# Substitutions in a minibinder against UPF0145 protein Halru_0581

An arginine stands among acidic side chains on a helix of UPF0145 protein Halru_0581, the target of this 90-residue minibinder.

Target sequence: MEIVTTETIPDEEIEEALGIARGNTVKARNVGRDITQSIRNITGGELKAYSELLTDARDEAIARMTDDAAAMGADAVVNVRMESSEIAGGSSEVIAYGTAVTLQ

Starting design: NLDHLPRRERRRVLARRAARPYLERLSAELAQLKAQHERVRRQTEDALKNLPLSPAERRAVEQDGRDQLTHYALHIRSVQEQMARPRSHN

The two are predicted to dock like this:
């Protein structure tokens, strides 16, 4: 499946727009941690690079968008965009979206 | 073999084949997220009940528990929304 940020794909003709393909993921720095580790964190800060979390989330969001498009019967996704925002509890949401299309 | 079907019908068949593994993966993820939400709830309650925590330690356990529960709740909602999207092209 072709995934592009442009409206068109070189040497391909779009036959039909099927709709929005979308993939979301939610990540947080402390997910999966044993609650008792919060006791240890009082005396020592725990630092995790926020950029690492966003990189992994972007790849996952794209993969989910691609799966969504395949389930729609798409040959490609065009006009792909990625967005991220911080949400409650130190979590981030990352979304990838674009127009699922068929190619002639 | 799908080659004898009209193009639109062939795409509909292939879309259904792609949709099942995707929805099954999302469903499995939803189940895992719900289990993790319950794990955090139980761990938080057990720690507050059974450990000799200072006031600062108690606040830290409570806050981390709330943060993780919020994360899992938001993640569960996101997966449920993805599962609920229409997928048929008609």

Every structure and every shift in binding described here comes from computation, and none has been checked by experiment. Substitutions are always in the binder, and each variant is made from the running best and compared with it.

## Tyr72 to Trp

Problem: The starting design has no reliable placement on the target, so its contacts are unknown. What does a larger ring at position 72 of helix 2 do?

Solution: Predicted affinity falls. The variant's placement is also uncertain, so no contact explains the loss.

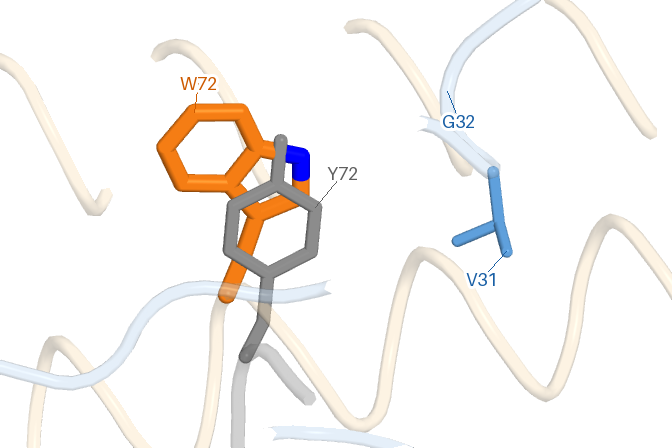
Tyr72 to Trp, with the old side chain gray, the new one orange, and target Val31 and Gly32 blue. Here and below, any dashes link polar atoms that lie close in one sampled model; the text follows the consensus of the predictions, so the two can differ.

## Gln82 to Tyr

Problem: What if an amide late in helix 2 becomes a phenol?

Solution: Predicted affinity decreases. A rigid ring may fit poorly here, though without a settled pose that is a guess.

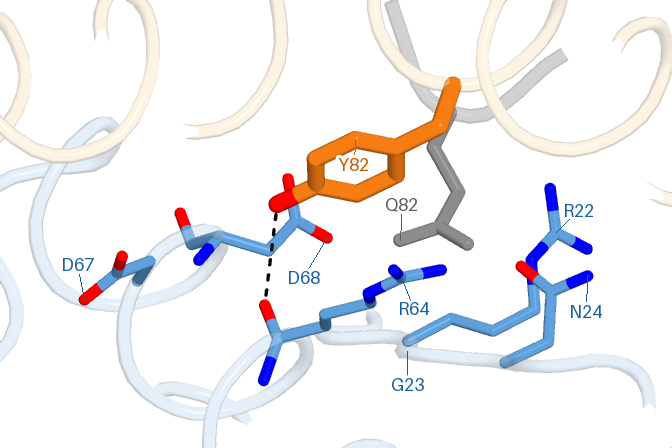
Gln82 to Tyr, with target Arg22, Asn24, Arg64 and Asp68.

## Thr70 to Trp

Problem: How does helix 2 respond when a small polar residue becomes a bulky aromatic?

Solution: Predicted affinity falls, and no dependable binding arrangement emerges to show why.

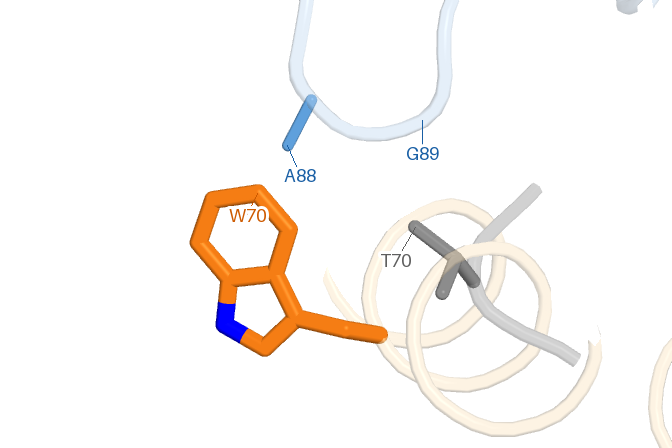
Thr70 to Trp, with target Ala88 and Gly89.

## Ala19 to Val

Problem: Does a branched side chain at this point in helix 1 matter?

Solution: Predicted affinity is about the same. Valine seems tolerated, but the pose stays unresolved and the substitution is not kept.

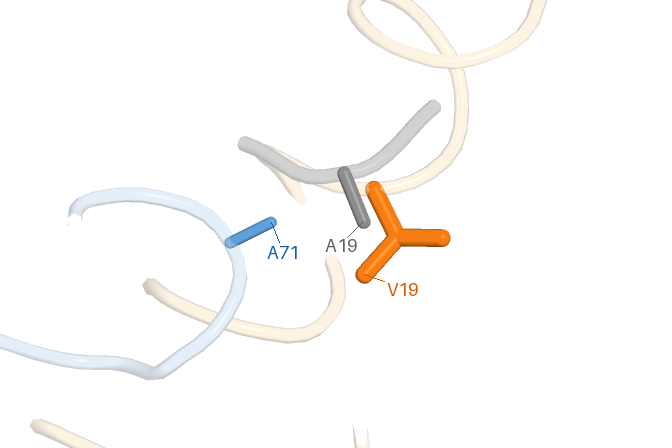
Ala19 to Val, with target Ala71.

## Ala18 to Lys, Arg39 to Tyr, Gln82 to Val, Arg85 to Glu

Problem: What follows from altering charge and shape on both helices?

Solution: Predicted affinity decreases. With no trustworthy contacts, the loss cannot be assigned to any one substitution.

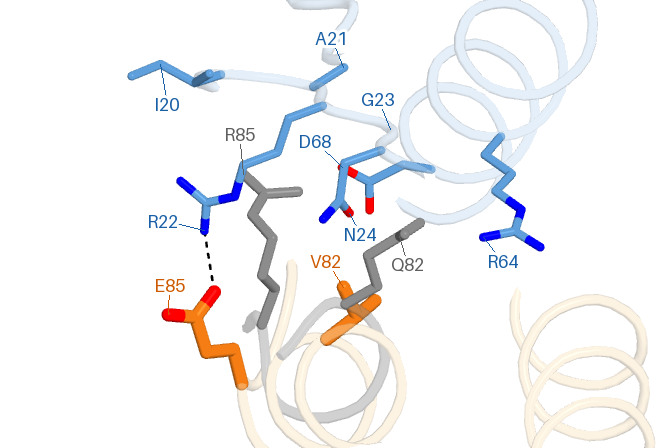
Arg85 to Glu and Gln82 to Val, with target Ile20, Arg22, Arg64 and Asp68.

## Glu29 to Asp

Problem: What if an acid in helix 1 is shortened by one carbon?

Solution: Predicted affinity holds roughly level, perhaps because the charge is preserved. Placement remains uncertain, and Glu29 stays.

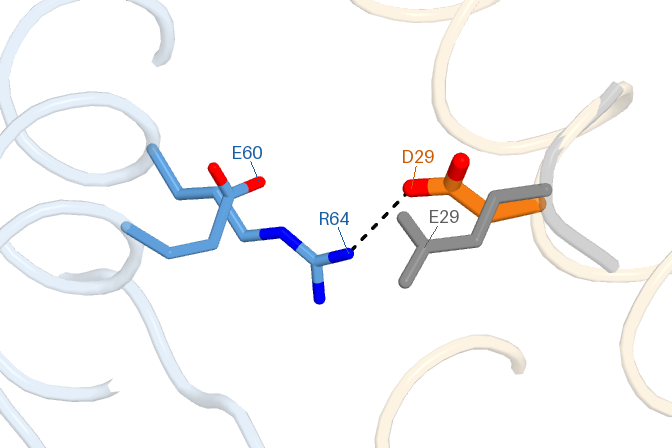
Glu29 to Asp, with target Glu60 and Arg64.

## Ala19 to Pro, Glu57 to Asp, Asp67 to His, Ser78 to Thr

Problem: How does a proline in helix 1 fare alongside three substitutions in helix 2?

Solution: Predicted affinity falls, again without a clear pose. Proline may disrupt the helix, but its effect is not isolated.

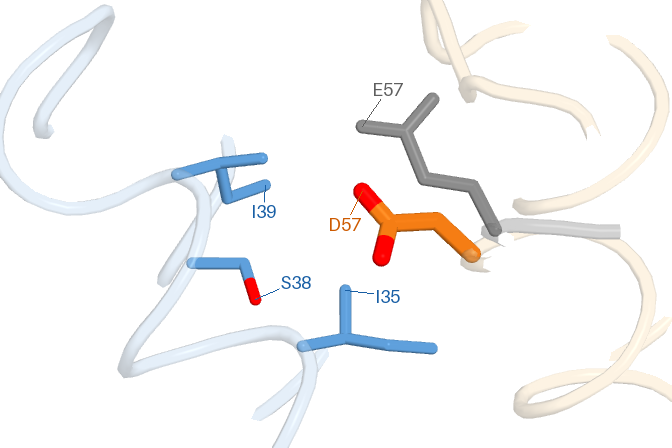
Glu57 to Asp, with the old binder overlaid on the new pose beside target Ile35, Ser38 and Ile39.

## Leu74 to Ala, Val79 to Met, Arg87 to Glu

Problem: What happens when helix 2 has one hydrophobic side chain shortened, another lengthened and a charge reversed?

Solution: Predicted affinity decreases. The modelled complex is too uncertain to suggest a cause.

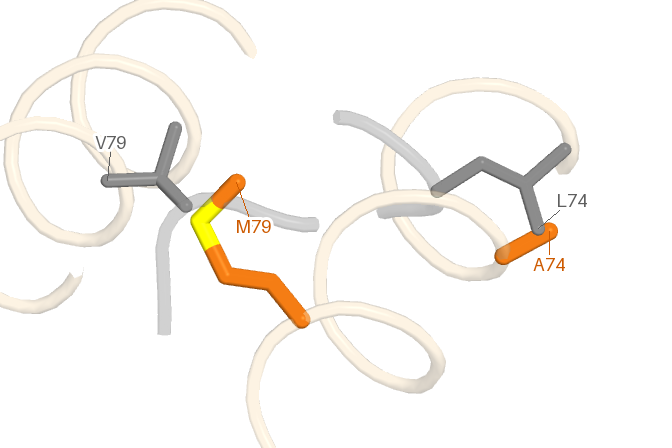
Leu74 to Ala and Val79 to Met, with the old binder overlaid on the new pose and no target residue nearby.

## Arg11 to Ser, Tyr22 to Ser, Gln82 to His

Problem: What comes of two serines in helix 1 and a histidine in helix 2?

Solution: Predicted affinity falls. Losing two large side chains could remove useful surface, but no reliable contacts confirm this.

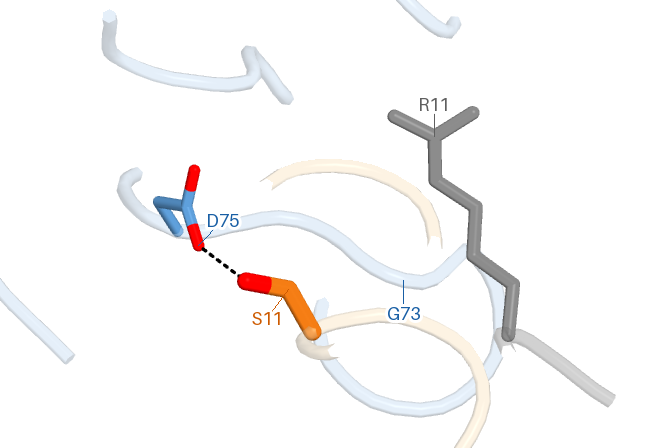
Arg11 to Ser, with the old binder overlaid on the new pose beside target Gly73 and Asp75.

## Glu29 to Ala, Leu53 to Met, Arg87 to Lys

Problem: What if helix 1 loses an acid while the connecting loop and helix 2 take conservative substitutions?

Solution: Predicted affinity decreases for the trio, which leaves both pose and cause unresolved.

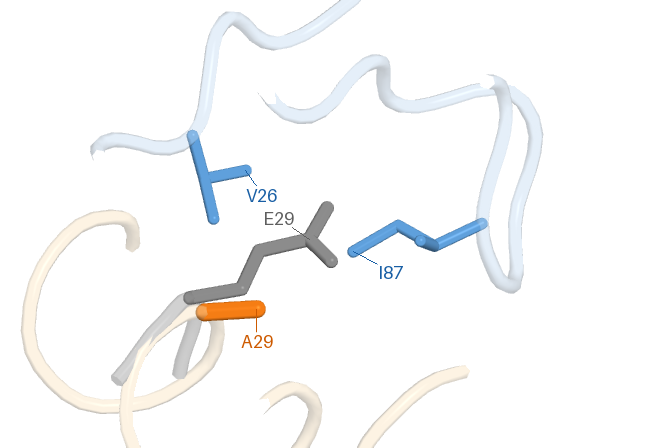
Glu29 to Ala, with the old binder overlaid on the new pose beside target Val26 and Ile87.

## Ala15 to Pro

Problem: How does proline do as the only substitution in helix 1?

Solution: Predicted affinity falls. No contacts can be assigned, but proline lacks the backbone hydrogen that helices use for bonding and may distort this turn.

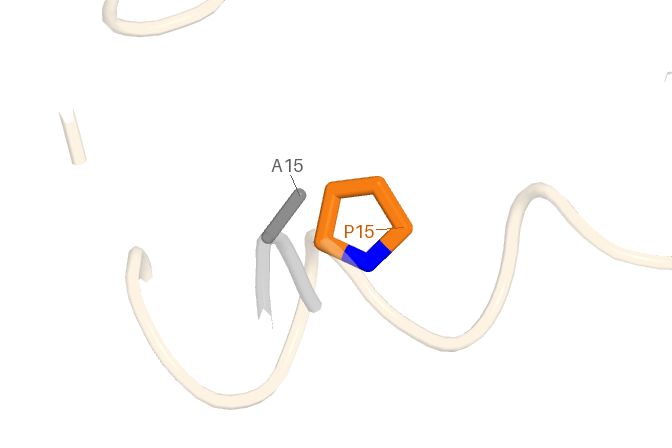
Ala15 to Pro, with the old binder overlaid on the new pose and no target residue nearby.

## Ala15 to Gly

Problem: What about simply removing the same alanine's methyl group?

Solution: Here too predicted affinity decreases, with placement still unclear. Glycine and proline both favor helices less than alanine does, suggesting that this position needs a steady backbone.

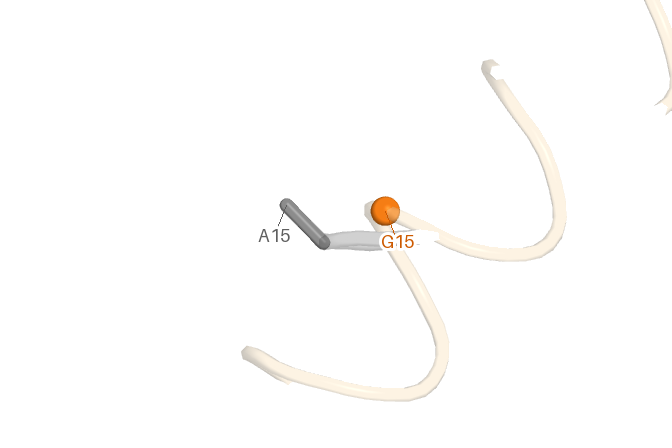
Ala15 to Gly, with the old binder overlaid on the new pose and no target residue nearby.

## Gln43 to Lys

Problem: The starting design is still the running best, so Gln43 in helix 1 has no known partner. What does a positive charge there do?

Solution: Predicted affinity rises, and this variant becomes the running best. The binder now takes a definable pose, in which Lys43 just grazes target Ile35. So faint a contact does not explain the gain, which may be indirect.

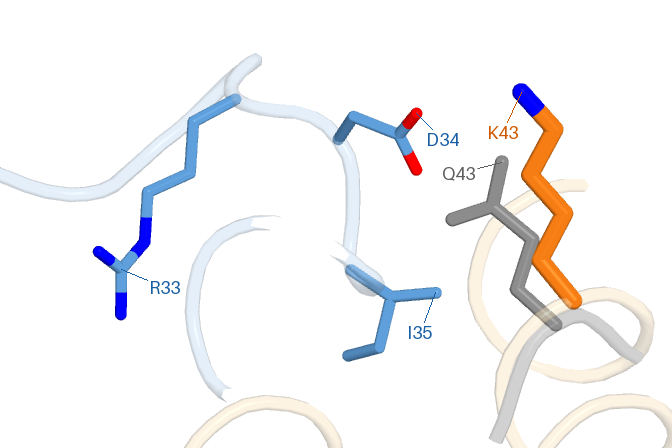
Gln43 to Lys, with target Arg33, Asp34 and Ile35.

## Tyr22 to Phe

Problem: Tyr22 in helix 1 rests against target Asp67 and Asp68. What happens without its hydroxyl?

Solution: Predicted affinity increases, and Phe22 is carried forward. The ring lies against the same aspartates. It probably supplies the useful packing, while the hydroxyl may have been shielded from water without earning a hydrogen bond in return.

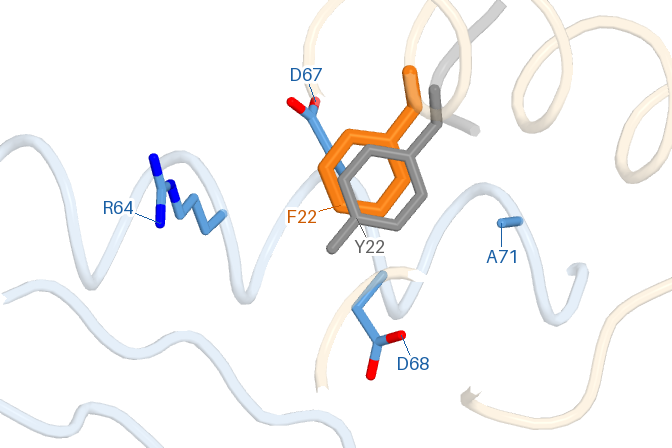
Tyr22 to Phe, with target Arg64, Asp67, Asp68 and Ala71.

## Asp64 to Glu, Ser78 to Ala, Val79 to Thr, Gln82 to Met

Problem: In helix 2, binder Asp64 forms a salt bridge with target Arg33 and leans on target Ile35 and Ser38. Ser78 skims target Asn24, Thr25, Val26 and Arg64, and Val79 brushes that same arginine. Gln82 hydrogen-bonds to the target backbone at Arg22 and Asn24. What does replacing all four do?

Solution: Predicted affinity rises, and all four join the running best. Glu64 and Ala78 keep their predecessors' contacts, while Thr79 hydrogen-bonds to target Arg64. Met82 trades the backbone bonds for packing against target Arg22, Gly23, Arg64 and Asp68. Nearby, binder Leu74 now meets target Val26, and binder His75 hydrogen-bonds to target Thr25.

A hydroxyl for the arginine's charged tip and a flexible nonpolar neighbor may seat the helix better, but no single substitution can take the credit.

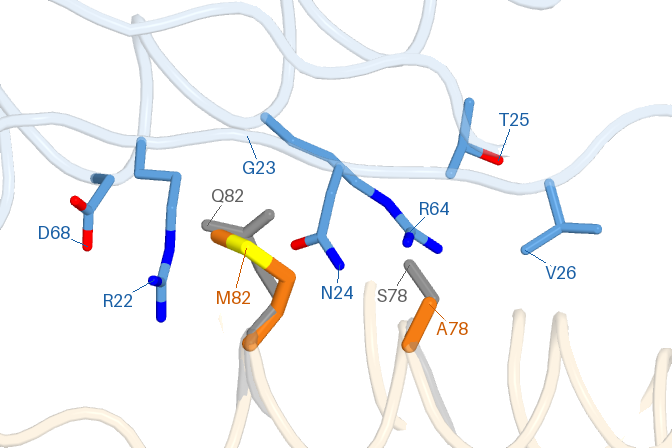
Gln82 to Met and Ser78 to Ala, with target Arg22 through Val26, Arg64 and Asp68.

## His71 to Phe

Problem: His71 in helix 2 nestles against target Val26, Lys27, Ala28 and Val31. How does a nonpolar ring fare on this largely nonpolar patch?

Solution: Predicted affinity falls sharply, so His71 stays. Phenylalanine touches the same residues, leaving the loss unexplained by contacts alone. Histidine's smaller size or its polarity may matter.

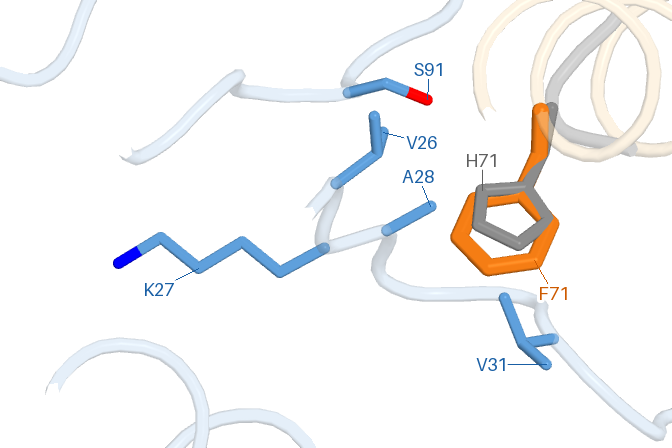
His71 to Phe, with target Val26, Lys27, Ala28, Val31 and Ser91.

## Gln68 to Gly

Problem: Binder Gln68 in helix 2 hydrogen-bonds to the backbone of target Arg33. What if its side chain is removed?

Solution: Predicted affinity decreases steeply, and Gln68 is retained. The variant no longer docks in a dependable way. Glycine cannot supply that side-chain bond and may also loosen the helix, so either effect could be responsible.

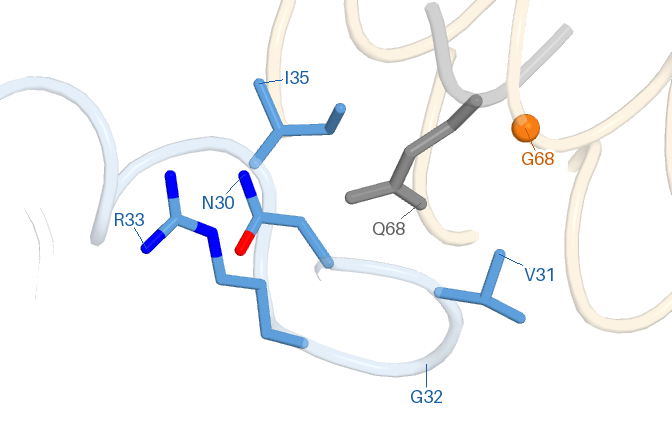
Gln68 to Gly, overlaid on the earlier design's pose with target Asn30, Val31, Gly32, Arg33 and Ile35.

## His75 to Lys, Pro86 to Val, Asn90 to Gln

Problem: His75 in helix 2 hydrogen-bonds to target Thr25 and Glu60 and lies against target Val26. Pro86, late in that helix, and Asn90, in the tail, have no lasting target contacts. How do the three substitutions fare together?

Solution: Predicted affinity increases, giving a new running best. Lys75 keeps the packing with target Val26 and forms a salt bridge with Glu60. Val86 lightly touches target Asp68 and Ala71, and Gln90 hydrogen-bonds to that alanine's backbone.

Elsewhere, binder Ala15 settles against target Ala71, and binder His89 hydrogen-bonds to target Asp68. Binder Phe22 exchanges target Asp68 for Arg64, while Met82 loses its packing with target Arg22 and Gly23. The new charge pair and a more regular helix end without proline may both help, though their effects are not separated.

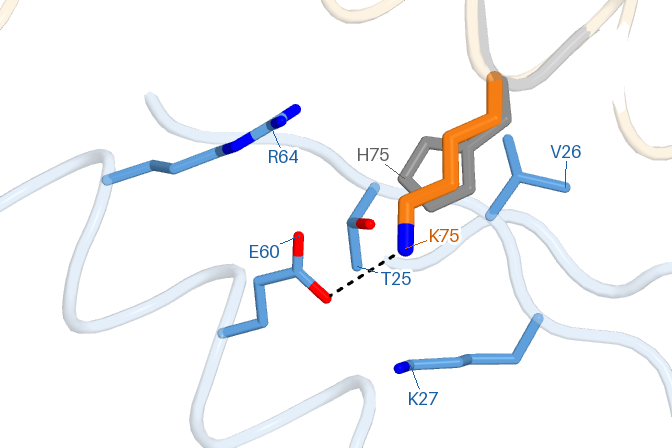
His75 to Lys, with target Thr25, Val26, Lys27, Glu60 and Arg64.

## The overall best design

This last variant is the overall best, with a confidently modelled interface and predicted affinity far above the start. It carries Tyr22 to Phe, Gln43 to Lys, Asp64 to Glu, His75 to Lys, Ser78 to Ala, Val79 to Thr, Gln82 to Met, Pro86 to Val and Asn90 to Gln.

Final sequence: NLDHLPRRERRRVLARRAARPFLERLSAELAQLKAQHERVRRKTEDALKNLPLSPAERRAVEQEGRDQLTHYALKIRATQEMMARVRSHQ

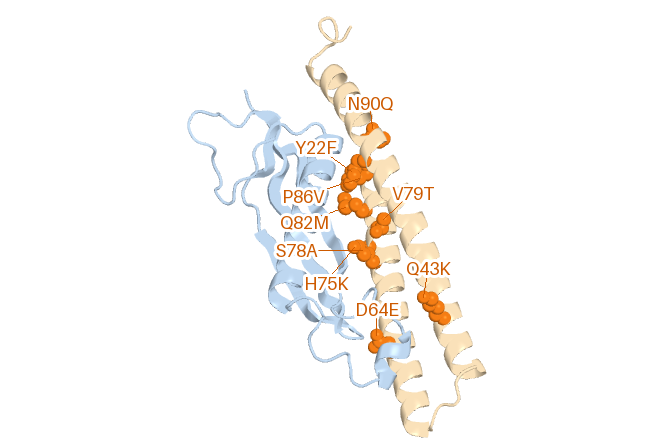
The final complex, with the target pale blue, the binder pale orange and side chains that differ from the start as orange spheres.

## What does this target want from a binder?

The predictions favor a helix 2 that mixes close packing with polar bonds. The clearest evidence supports Gln68, whose amide finally bonds to the target backbone at Asn30 and Arg33, and His71, a compact polar ring against target Val26 and Val31. Favored only in combination are an acid at binder position 64 for target Arg33, lysine at 75 for target Glu60, and a hydroxyl at 79 and methionine at 82 around target Arg64.

On helix 1, they favor a plain aromatic ring at 22 against target Arg64 and Asp67, and a helix-forming alanine at 15 against target Ala71 and Met72. Lysine at 43 is preferred for reasons that remain unclear. Binder Arg7, Arg11 and Arg25 form modelled salt bridges with target Glu15, Glu16 and Asp67, respectively, though none is tested alone.

The predictions argue most strongly against phenylalanine at binder position 71 and glycine at 68. They also disfavor proline or glycine at 15, tryptophan at 70 or 72, and tyrosine at 82, although those results come from designs whose placement is uncertain.